A binder to this site on a Cache domain-containing protein from Actinomycetes has to deal with mixed chemistry. Nonpolar side chains from helices, strands and loops lie among acidic and basic groups and stretches of backbone, and any polar group that gets covered gives up its hydrogen bonds to water. The binder here is a nanobody (VHH). All the structures and binding effects described are predicted by computation, and none is measured at the bench.

Target sequence: MSSDANQLADGIAVVDAFFDGVFAPLEAWMPELERDLRAAQRPLTGPALAELTRAGAFGVLDAGERPLYGAGFCGSAAVVGEGNPLAWWQGADRHLLASSTFGPGQAVIDLARLEWFRVPKQTGEPHIAGPFVDYLCSNEITLTSAIPVVVDGEFWGVACADVLVAGIEESLLPSIRGIAGAALVNAHGRVVVSTDPDRETGDRMRGVGADDSEPGDDALLVVRSARYPFALVAPK

Starting nanobody: QVQLVETGGGLVQPGGSLRLSCTASGFIFRLHRMTWYRQAPGKQRELVAVITSVAGKTNYTDSVRGRFTISRDNTKNMVYLQMNSLKPEDTAVYYCNVNNSPSWGQGTQVTVSS

Backbone model:
Amino acid sequence: MSSDANQLADGIAVVDAFFDGVFAPLEAWMPELERDLRAAQRPLTGPALAELTRAGAFGVLDAGERPLYGAGFCGSAAVVGEGNPLAWWQGADRHLLASSTFGPGQAVIDLARLEWFRVPKQTGEPHIAGPFVDYLCSNEITLTSAIPVVVDGEFWGVACADVLVAGIEESLLPSIRGIAGAALVNAHGRVVVSTDPDRETGDRMRGVGADDSEPGDDALLVVRSARYPFALVAPK
Amino acid sequence: QVQLVETGGGLVQPGGSLRLSCTASGFIFRLHRMTWYRQAPGKQRELVAVITSVAGKTNYTDSVRGRFTISRDNTKNMVYLQMNSLKPEDTAVYYCNVNNSPSWGQGTQVTVSS
């Protein structure tokens, strides 16, 4: 089991490097973003926010050592008065996300329900939300990394970057493919990537997530990242 | 590689003060919460103080609340522990850490003795 534990630890180092590559360009953008928001006449309209942030968000998409699926900024009510609070571009065509992306059928997006917005607002700390598994309608499963933008004690929104689960899988599988039943799980025990053909992204493994209150399983080897809210698990 | 270097320990009389420093590298410092731990002889390492990342919120174990202050300087990648009104029971080796990382520095000895 020490050989599997060492391979899982190597896999966690890959996960840490992967998310360092996601956060680094976001963090590099933060001083420019904060400066530009301070200088703007708030509240902004959605189009004005998008115009203000577009060059910085595209710089994030261009700069990463990891292929980012999307990047941008989502403004709070302190920043955006009317219109689309999402100054966020996704995909190869870099299309601007519509305000309905996360809440179809609503005239106004409900940011308080979105984990990548709500949690950084509550904690004042970065957060990784997902995997976001659509039922049968989407070919794109993503994780969203968010940094809260807090200016003078006030929450102004989140700077965000998306990655595809497929990208994480490509990076991680070489480290764990020799370990039957291995899985990367998030803080809630949701599977991101697994070597088990019977486990799918989004499946829940009980008692392995850092935020899971259920007792651990003595039959599982668990190696946790100290820096990001992930663990690699495998049968002993 | 995560590296953590603690300094500022020493010998001090009860009621005295010390300021500990921790230099951190190998990770994106501003985005991670930082902690101070201490380990007295014959005891398990215990949490002393935590400071969160971006928002910088702080929390303390009960025995030090009101006497110790954790702070961080994100431009220098440093964490500090200001220790006031020191007591003999504060005698320990003090360590900083990023979360519960398995990477530990050498620590810095604090000795409170009359």
């Amino acid at each position: 089991m020490s050989s599997d534990a060492n391979q899982l630890a190597d896999g966690i180092a890959v996960v840490d490097a992967f998310f360092d590559g996601v956060f680094a360009p976001l963090e590099a953008w933060m001083p420019e973003l904060e400066r530009d928001l301070r200088a703007a006449q708030r509240p902004l309209t959605g189009p004005a926010l998008a115009e203000l942030t577009r060059a910085g968000a595209f710089g994030v998409l261009d700069a990463g050592e990891r292929p980012l699926y999307g990047a941008g900024f989502c403004g709070s009510a302190a920043v955006v008065g009317e219109g689309n609070p999402l100054a966020w571009w996704q995909g190869a065509d870099r299309h601007l996300l519509a305000s309905s992306t996360f809440g179809p059928g609503q005239a106004v997006i409900d940011l308080a329900r979105l984990e990548w917005f709500r949690v950084p607002k509550q904690t004042g700390e970065p957060h990784i939300a997902g995997p976001f598994v659509d039922y049968l309608c989407s070919n794109e499963i993503t994780l969203t990394s968010a940094i809260p933008v807090v200016v003078d004690g006030e929450f102004w929104g989140v700077a965000c970057a998306d990655v595809l689960v497929a990208g994480i899988e490509e990076s991680l599988l070489p480290s764990i493919r020799g370990i039957a039943g291995a899985a990367l799980v998030n803080a809630h025990g949701r599977v991101v990537v697994s070597t088990d053909p019977d486990r799918e992204t989004g499946d829940r493994m009980r008692g392995v997530g850092a935020d899971d209150s259920e007792p651990g399983d003595d039959a599982l080897l668990v190696v946790r990242s100290a820096r990001y809210p992930f663990a690699l698990v495998a049968p002993k | 590689q995560v590296q953590l270097v603690e300094t500022g320990g020493g010998l001090v009389q009860p009621g005295g003060s010390l300021r500990l420093s921790c230099t951190a590298s190998g990770f994106i410092f501003r985005l991670h919460r930082m902690t101070w731990y201490r380990q007295a002889p014959g005891k398990q390492r215990e949490l002393v103080a935590v400071i969160t990342s971006v928002a910088g919120k702080t929390n303390y174990t009960d025995s030090v609340r009101g006497r110790f202050t954790i702070s961080r300087d994100n431009t220098k990648n440093m964490v500090y522990l200001q220790m006031n009104s020191l007591k003999p029971e504060d005698t320990a080796v003090y360590y900083c850490n990023v979360n519960n990382s398995p990477s530990w520095g050498q620590g810095t000895q604090v000795t409170v003795s009359s």

Residues are numbered sequentially along each chain, not by an antibody scheme. At the start, the nanobody's CDR1 lies against target F23, A24, E27 and their neighbors, while CDR2 follows the target from Q122 to P126. Each mutant is made from the working design, the best one so far, and compared with it.

S53A, in CDR2, increases predicted affinity and enters the working design. The backbone at this position still hydrogen bonds to target E125, and the alanine now also rests against that residue. The serine hydroxyl appears unnecessary, with a plain methyl group fitting the spot better.

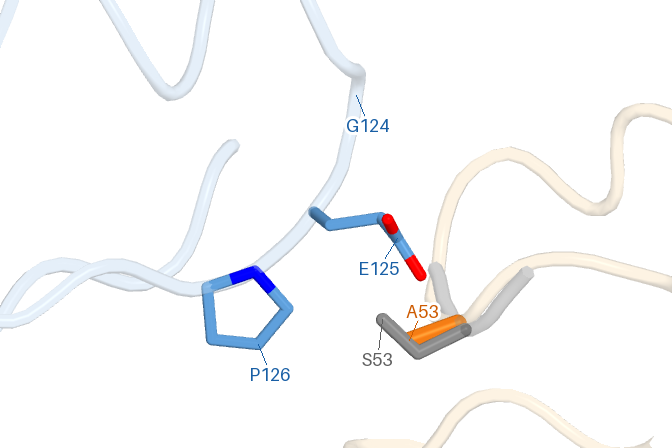
S53A beside target G124, E125 and P126, with the old side chain in gray, the new one in orange and target residues in blue. Dashes in these pictures mark polar contacts in a single prediction; the discussion ignores those that don't recur across predictions.

The CDR2 pair A55V and K57R is favored by the calculation, and both are kept. V55 loses alanine's backbone hydrogen bond with target G124 but stays against it and reaches the nonpolar target V150. Where K57 only grazes the target in the preceding design, R57 hydrogen bonds to the backbone of Q122 and T123. Either replacement, or both, could account for the gain.

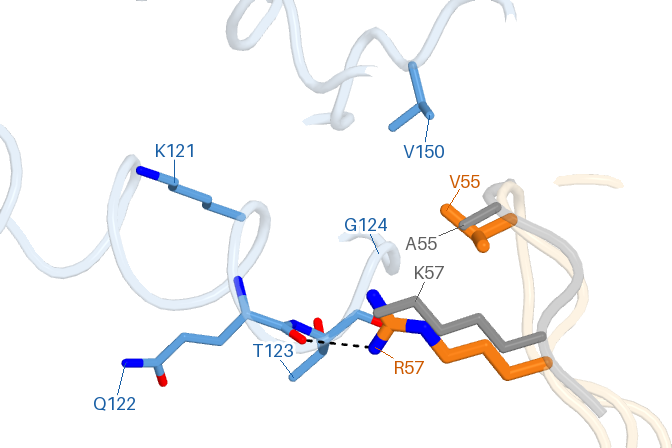
A55V and K57R with target K121, Q122, T123, G124 and V150.

Combining V55N with N99F in CDR3 sharply decreases predicted affinity. The mutant has no reliable modelled pose, so its contacts are unknown. It puts a polar amide where valine meets target V150 and removes the asparagine that bonds to the backbone of target R227, but the effects cannot be separated.

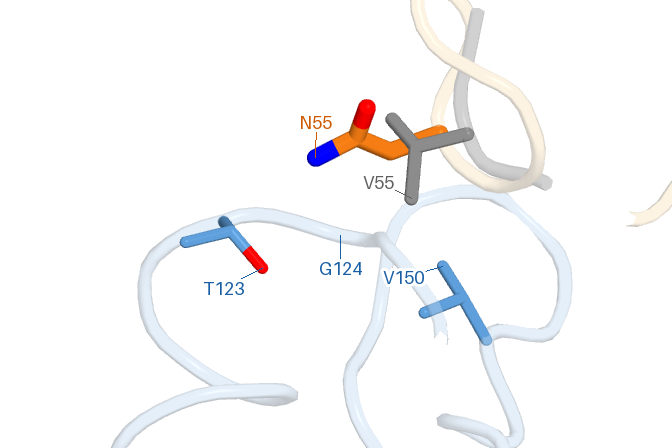
V55N with target T123, G124 and V150.

A53R with S101Y in CDR3 is strongly disfavored by the calculation. No trustworthy binding arrangement emerges. Binder A53 sits directly against target E125, where arginine may be too bulky despite its complementary charge. Binder S101 only skims target A226, though a large ring there could also be responsible.

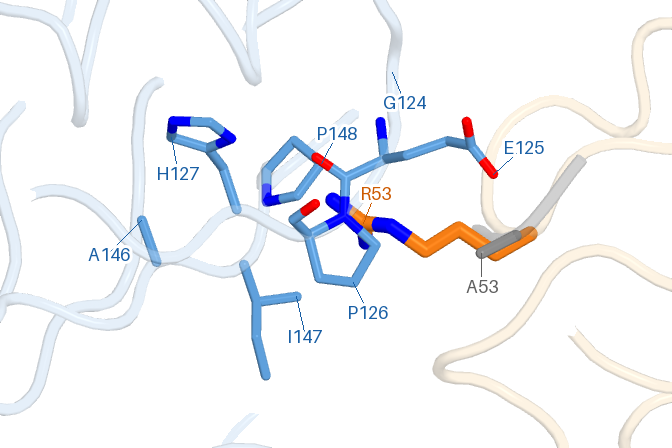
A53R, laid onto the earlier design's pose, with target G124 to H127 and A146 to P148.

F27Y, in CDR1, leaves predicted affinity about the same and is not adopted. Either ring lies against target R227, and the added hydroxyl appears to offer nothing further.

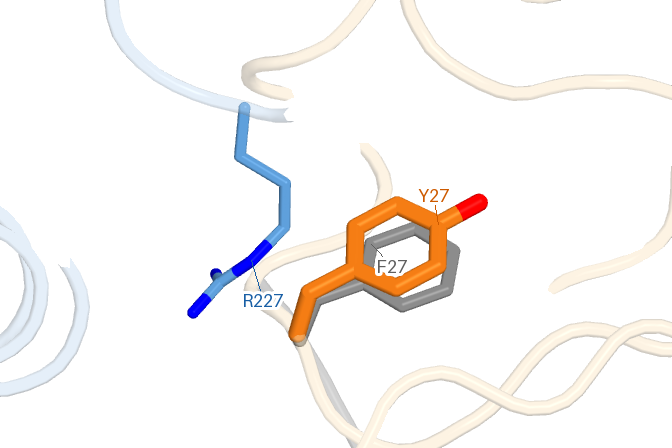
F27Y beside target R227.

With V55T alone, predicted affinity decreases greatly. Threonine still contacts target G124 and V150 and even restores the backbone hydrogen bond with G124, while binder A53 loses its packing against target E125. Since threonine has nearly the shape of valine, the likely cost is a hydroxyl in place of a methyl group beside a nonpolar surface.

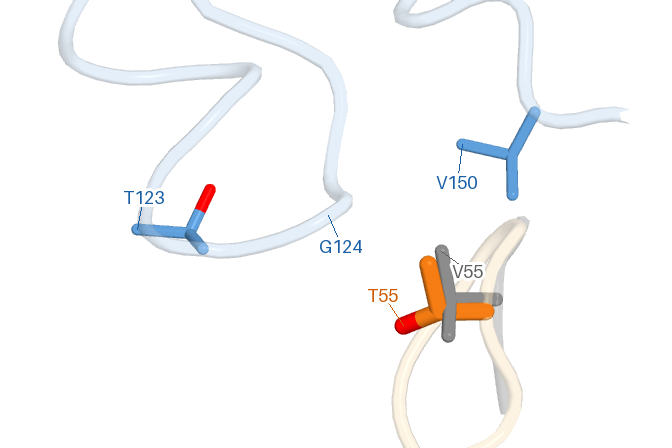
V55T with target T123, G124 and V150.

The calculation is essentially indifferent to R57N, and arginine stays. The shorter asparagine gives up the hydrogen bonds to the backbone of target Q122 and T123 and only brushes T123. Those bonds thus seem to add little, perhaps because water can satisfy the same groups.

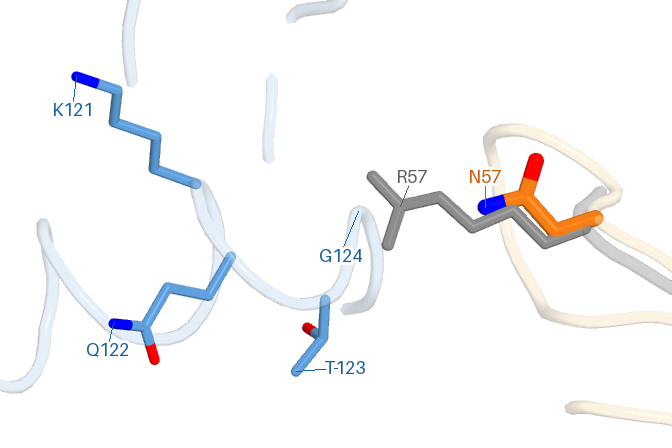
R57N with target K121, Q122, T123 and G124.

N99G, in CDR3, increases predicted affinity and joins the working design. Glycine loses the hydrogen bond to the backbone of target R227 and hardly meets target A226, but other binder residues gain. H32 now hydrogen bonds to R227, V98 packs against it, and N100 forms a backbone-to-backbone hydrogen bond with A226. Removing the side chain plausibly gives CDR3 the room or flexibility to settle against this target loop.

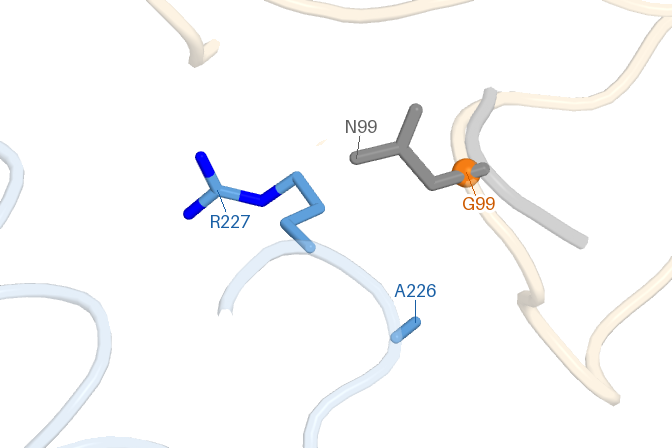
N99G beside target A226 and R227.

R33H, in CDR1, is heavily disfavored by the calculation. Arginine forms a salt bridge with target E125, whereas the histidine mutant cannot be placed on the target with confidence. Histidine is shorter and mostly uncharged at neutral pH, which probably makes it a poor partner for the carboxylate.

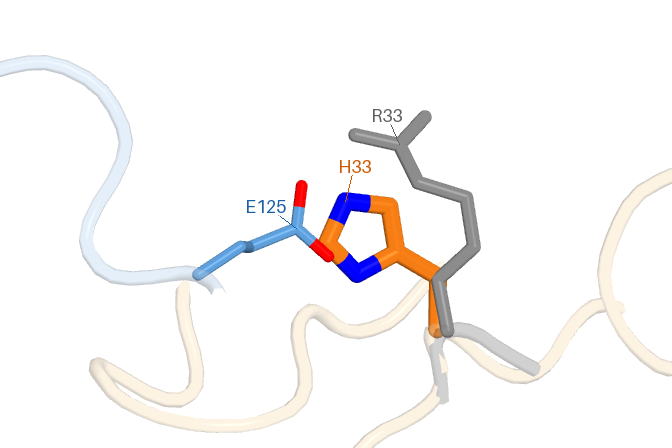
R33H, laid onto the earlier design's pose, with target E125.

Pairing I28S in CDR1 with V55T brings a large decrease in predicted affinity. There is no dependable pose to inspect. In the working design, I28 covers the target helix at D20, F23, A24 and E27, which a small polar serine would struggle to do. However, V55T is already costly alone, so the effect of I28S remains unknown.

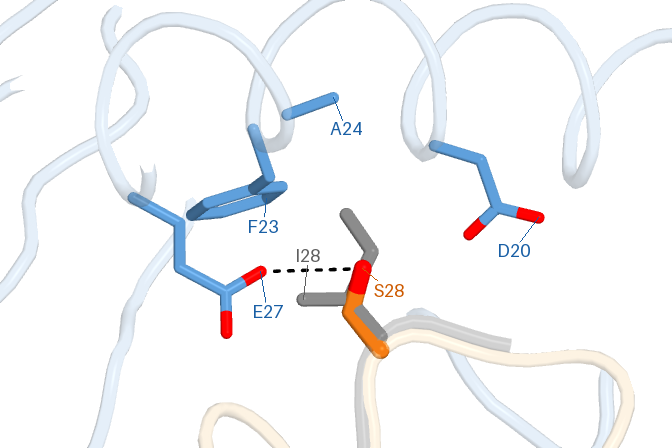
I28S with target D20, F23, A24 and E27.

The mutant carrying F27Y and V55I is strongly disfavored by the calculation. The contacts do not explain this: Y27 still meets target R227, and I55 still meets target G124 and V150. Because F27Y alone is neutral in an earlier working design, the extra bulk of isoleucine is the likelier cause, although V55I is not tested by itself.

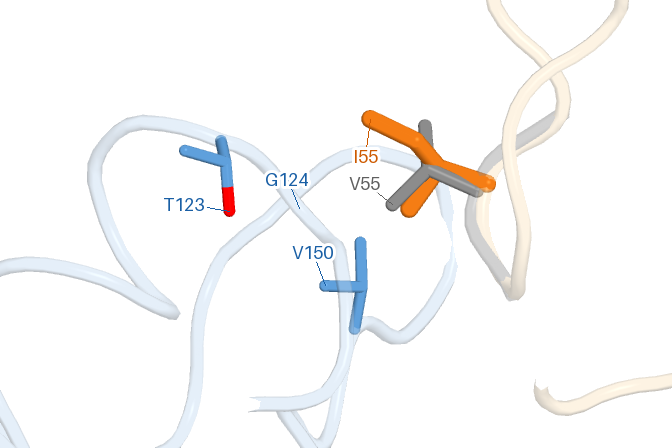
V55I with target T123, G124 and V150.

Predicted affinity decreases steeply with R30Y in CDR1. Tyrosine lies against target E27 but cannot reproduce arginine's salt bridge to it. Binder L31 also loses contact with E27, as does binder V98 with target R227, suggesting that the charge pair helps seat the nanobody more widely.

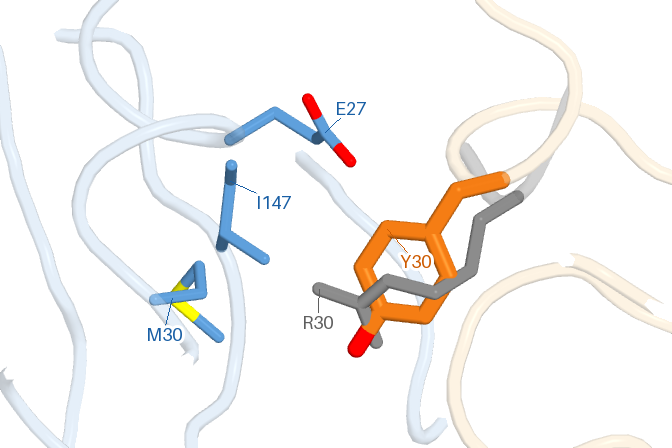
R30Y with target E27, M30 and I147.

R33K makes no appreciable difference to predicted affinity, and the working design keeps arginine. Lysine makes only marginal contact with target E125, without the salt bridge. Set beside the histidine result, this suggests that a flexible, positively charged side chain near E125 matters more than the exact pairing geometry.

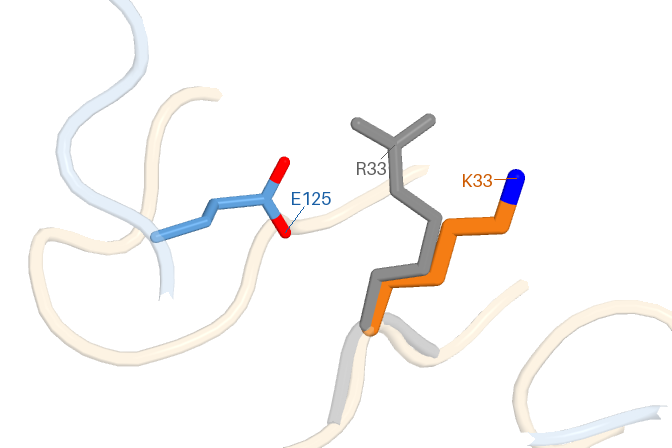
R33K beside target E125.

I28L is neither favored nor disfavored by the calculation and is not carried forward. Leucine holds on to target F23 and A24 but not D20 or E27, and binder F27 loses contact with target R227. Covering the nonpolar part of the helix may be what counts here.

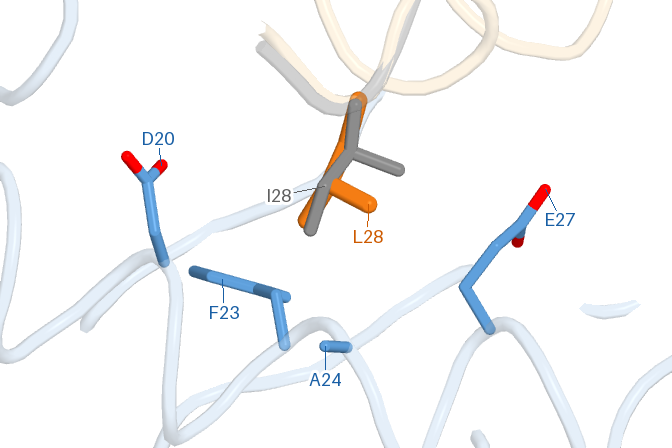
I28L with target D20, F23, A24 and E27.

R57L greatly decreases predicted affinity. Leucine loses the hydrogen bonds to target Q122 and T123 and scarcely reaches T123, while binder I28 loses contact with target D20. Similar losses are tolerated with R57N and I28L, so they are an incomplete explanation. A nonpolar side chain may simply be ill suited to a position facing polar backbone.

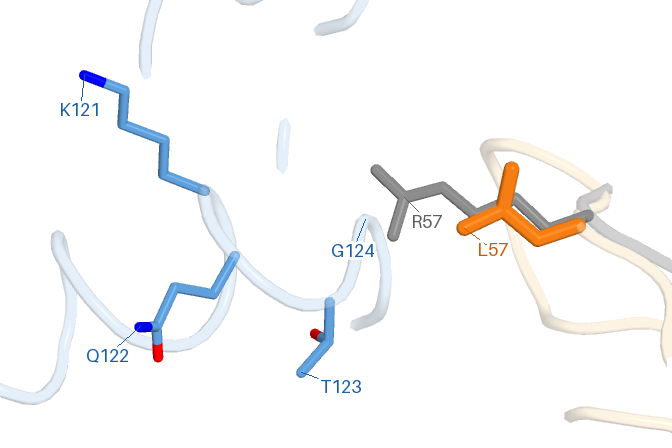
R57L with target K121, Q122, T123 and G124.

The best design overall carries S53A, A55V, K57R and N99G. Its predicted affinity is far higher than that of the starting nanobody, and its interface is modelled with confidence.

Final nanobody: QVQLVETGGGLVQPGGSLRLSCTASGFIFRLHRMTWYRQAPGKQRELVAVITAVVGRTNYTDSVRGRFTISRDNTKNMVYLQMNSLKPEDTAVYYCNVGNSPSWGQGTQVTVSS

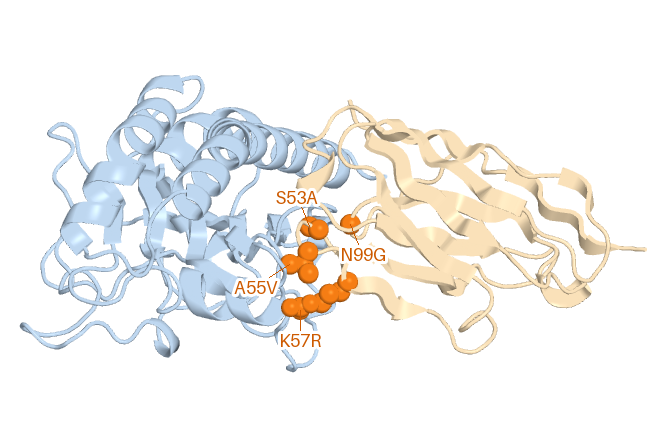
The whole final complex, with the target in pale blue, the binder in pale orange and the side chains that differ from the start as orange spheres.

For this target, the predictions favor nonpolar contacts supported by positive charges facing the glutamates. In CDR1, that means arginine at position 30 for target E27, arginine or lysine at 33 for target E125, and isoleucine or leucine at 28 over target F23 and A24. Binder L31 and V54, though never varied, together cover target F23, P126, I147 and P148.

In CDR2, the predictions favor a small alanine at 53, valine at 55 against target V150, and a polar residue such as arginine or asparagine at 57. In CDR3 they favor glycine at 99, which appears to let binder H32, V98 and N100 engage target A226 and R227. The replacements to avoid are tyrosine at 30, histidine at 33, threonine at 55 and leucine at 57. Bulky residues at 53, 99 or 101, serine at 28, and asparagine or isoleucine at 55 are also suspect, though the calculation disfavors them only as parts of double mutants.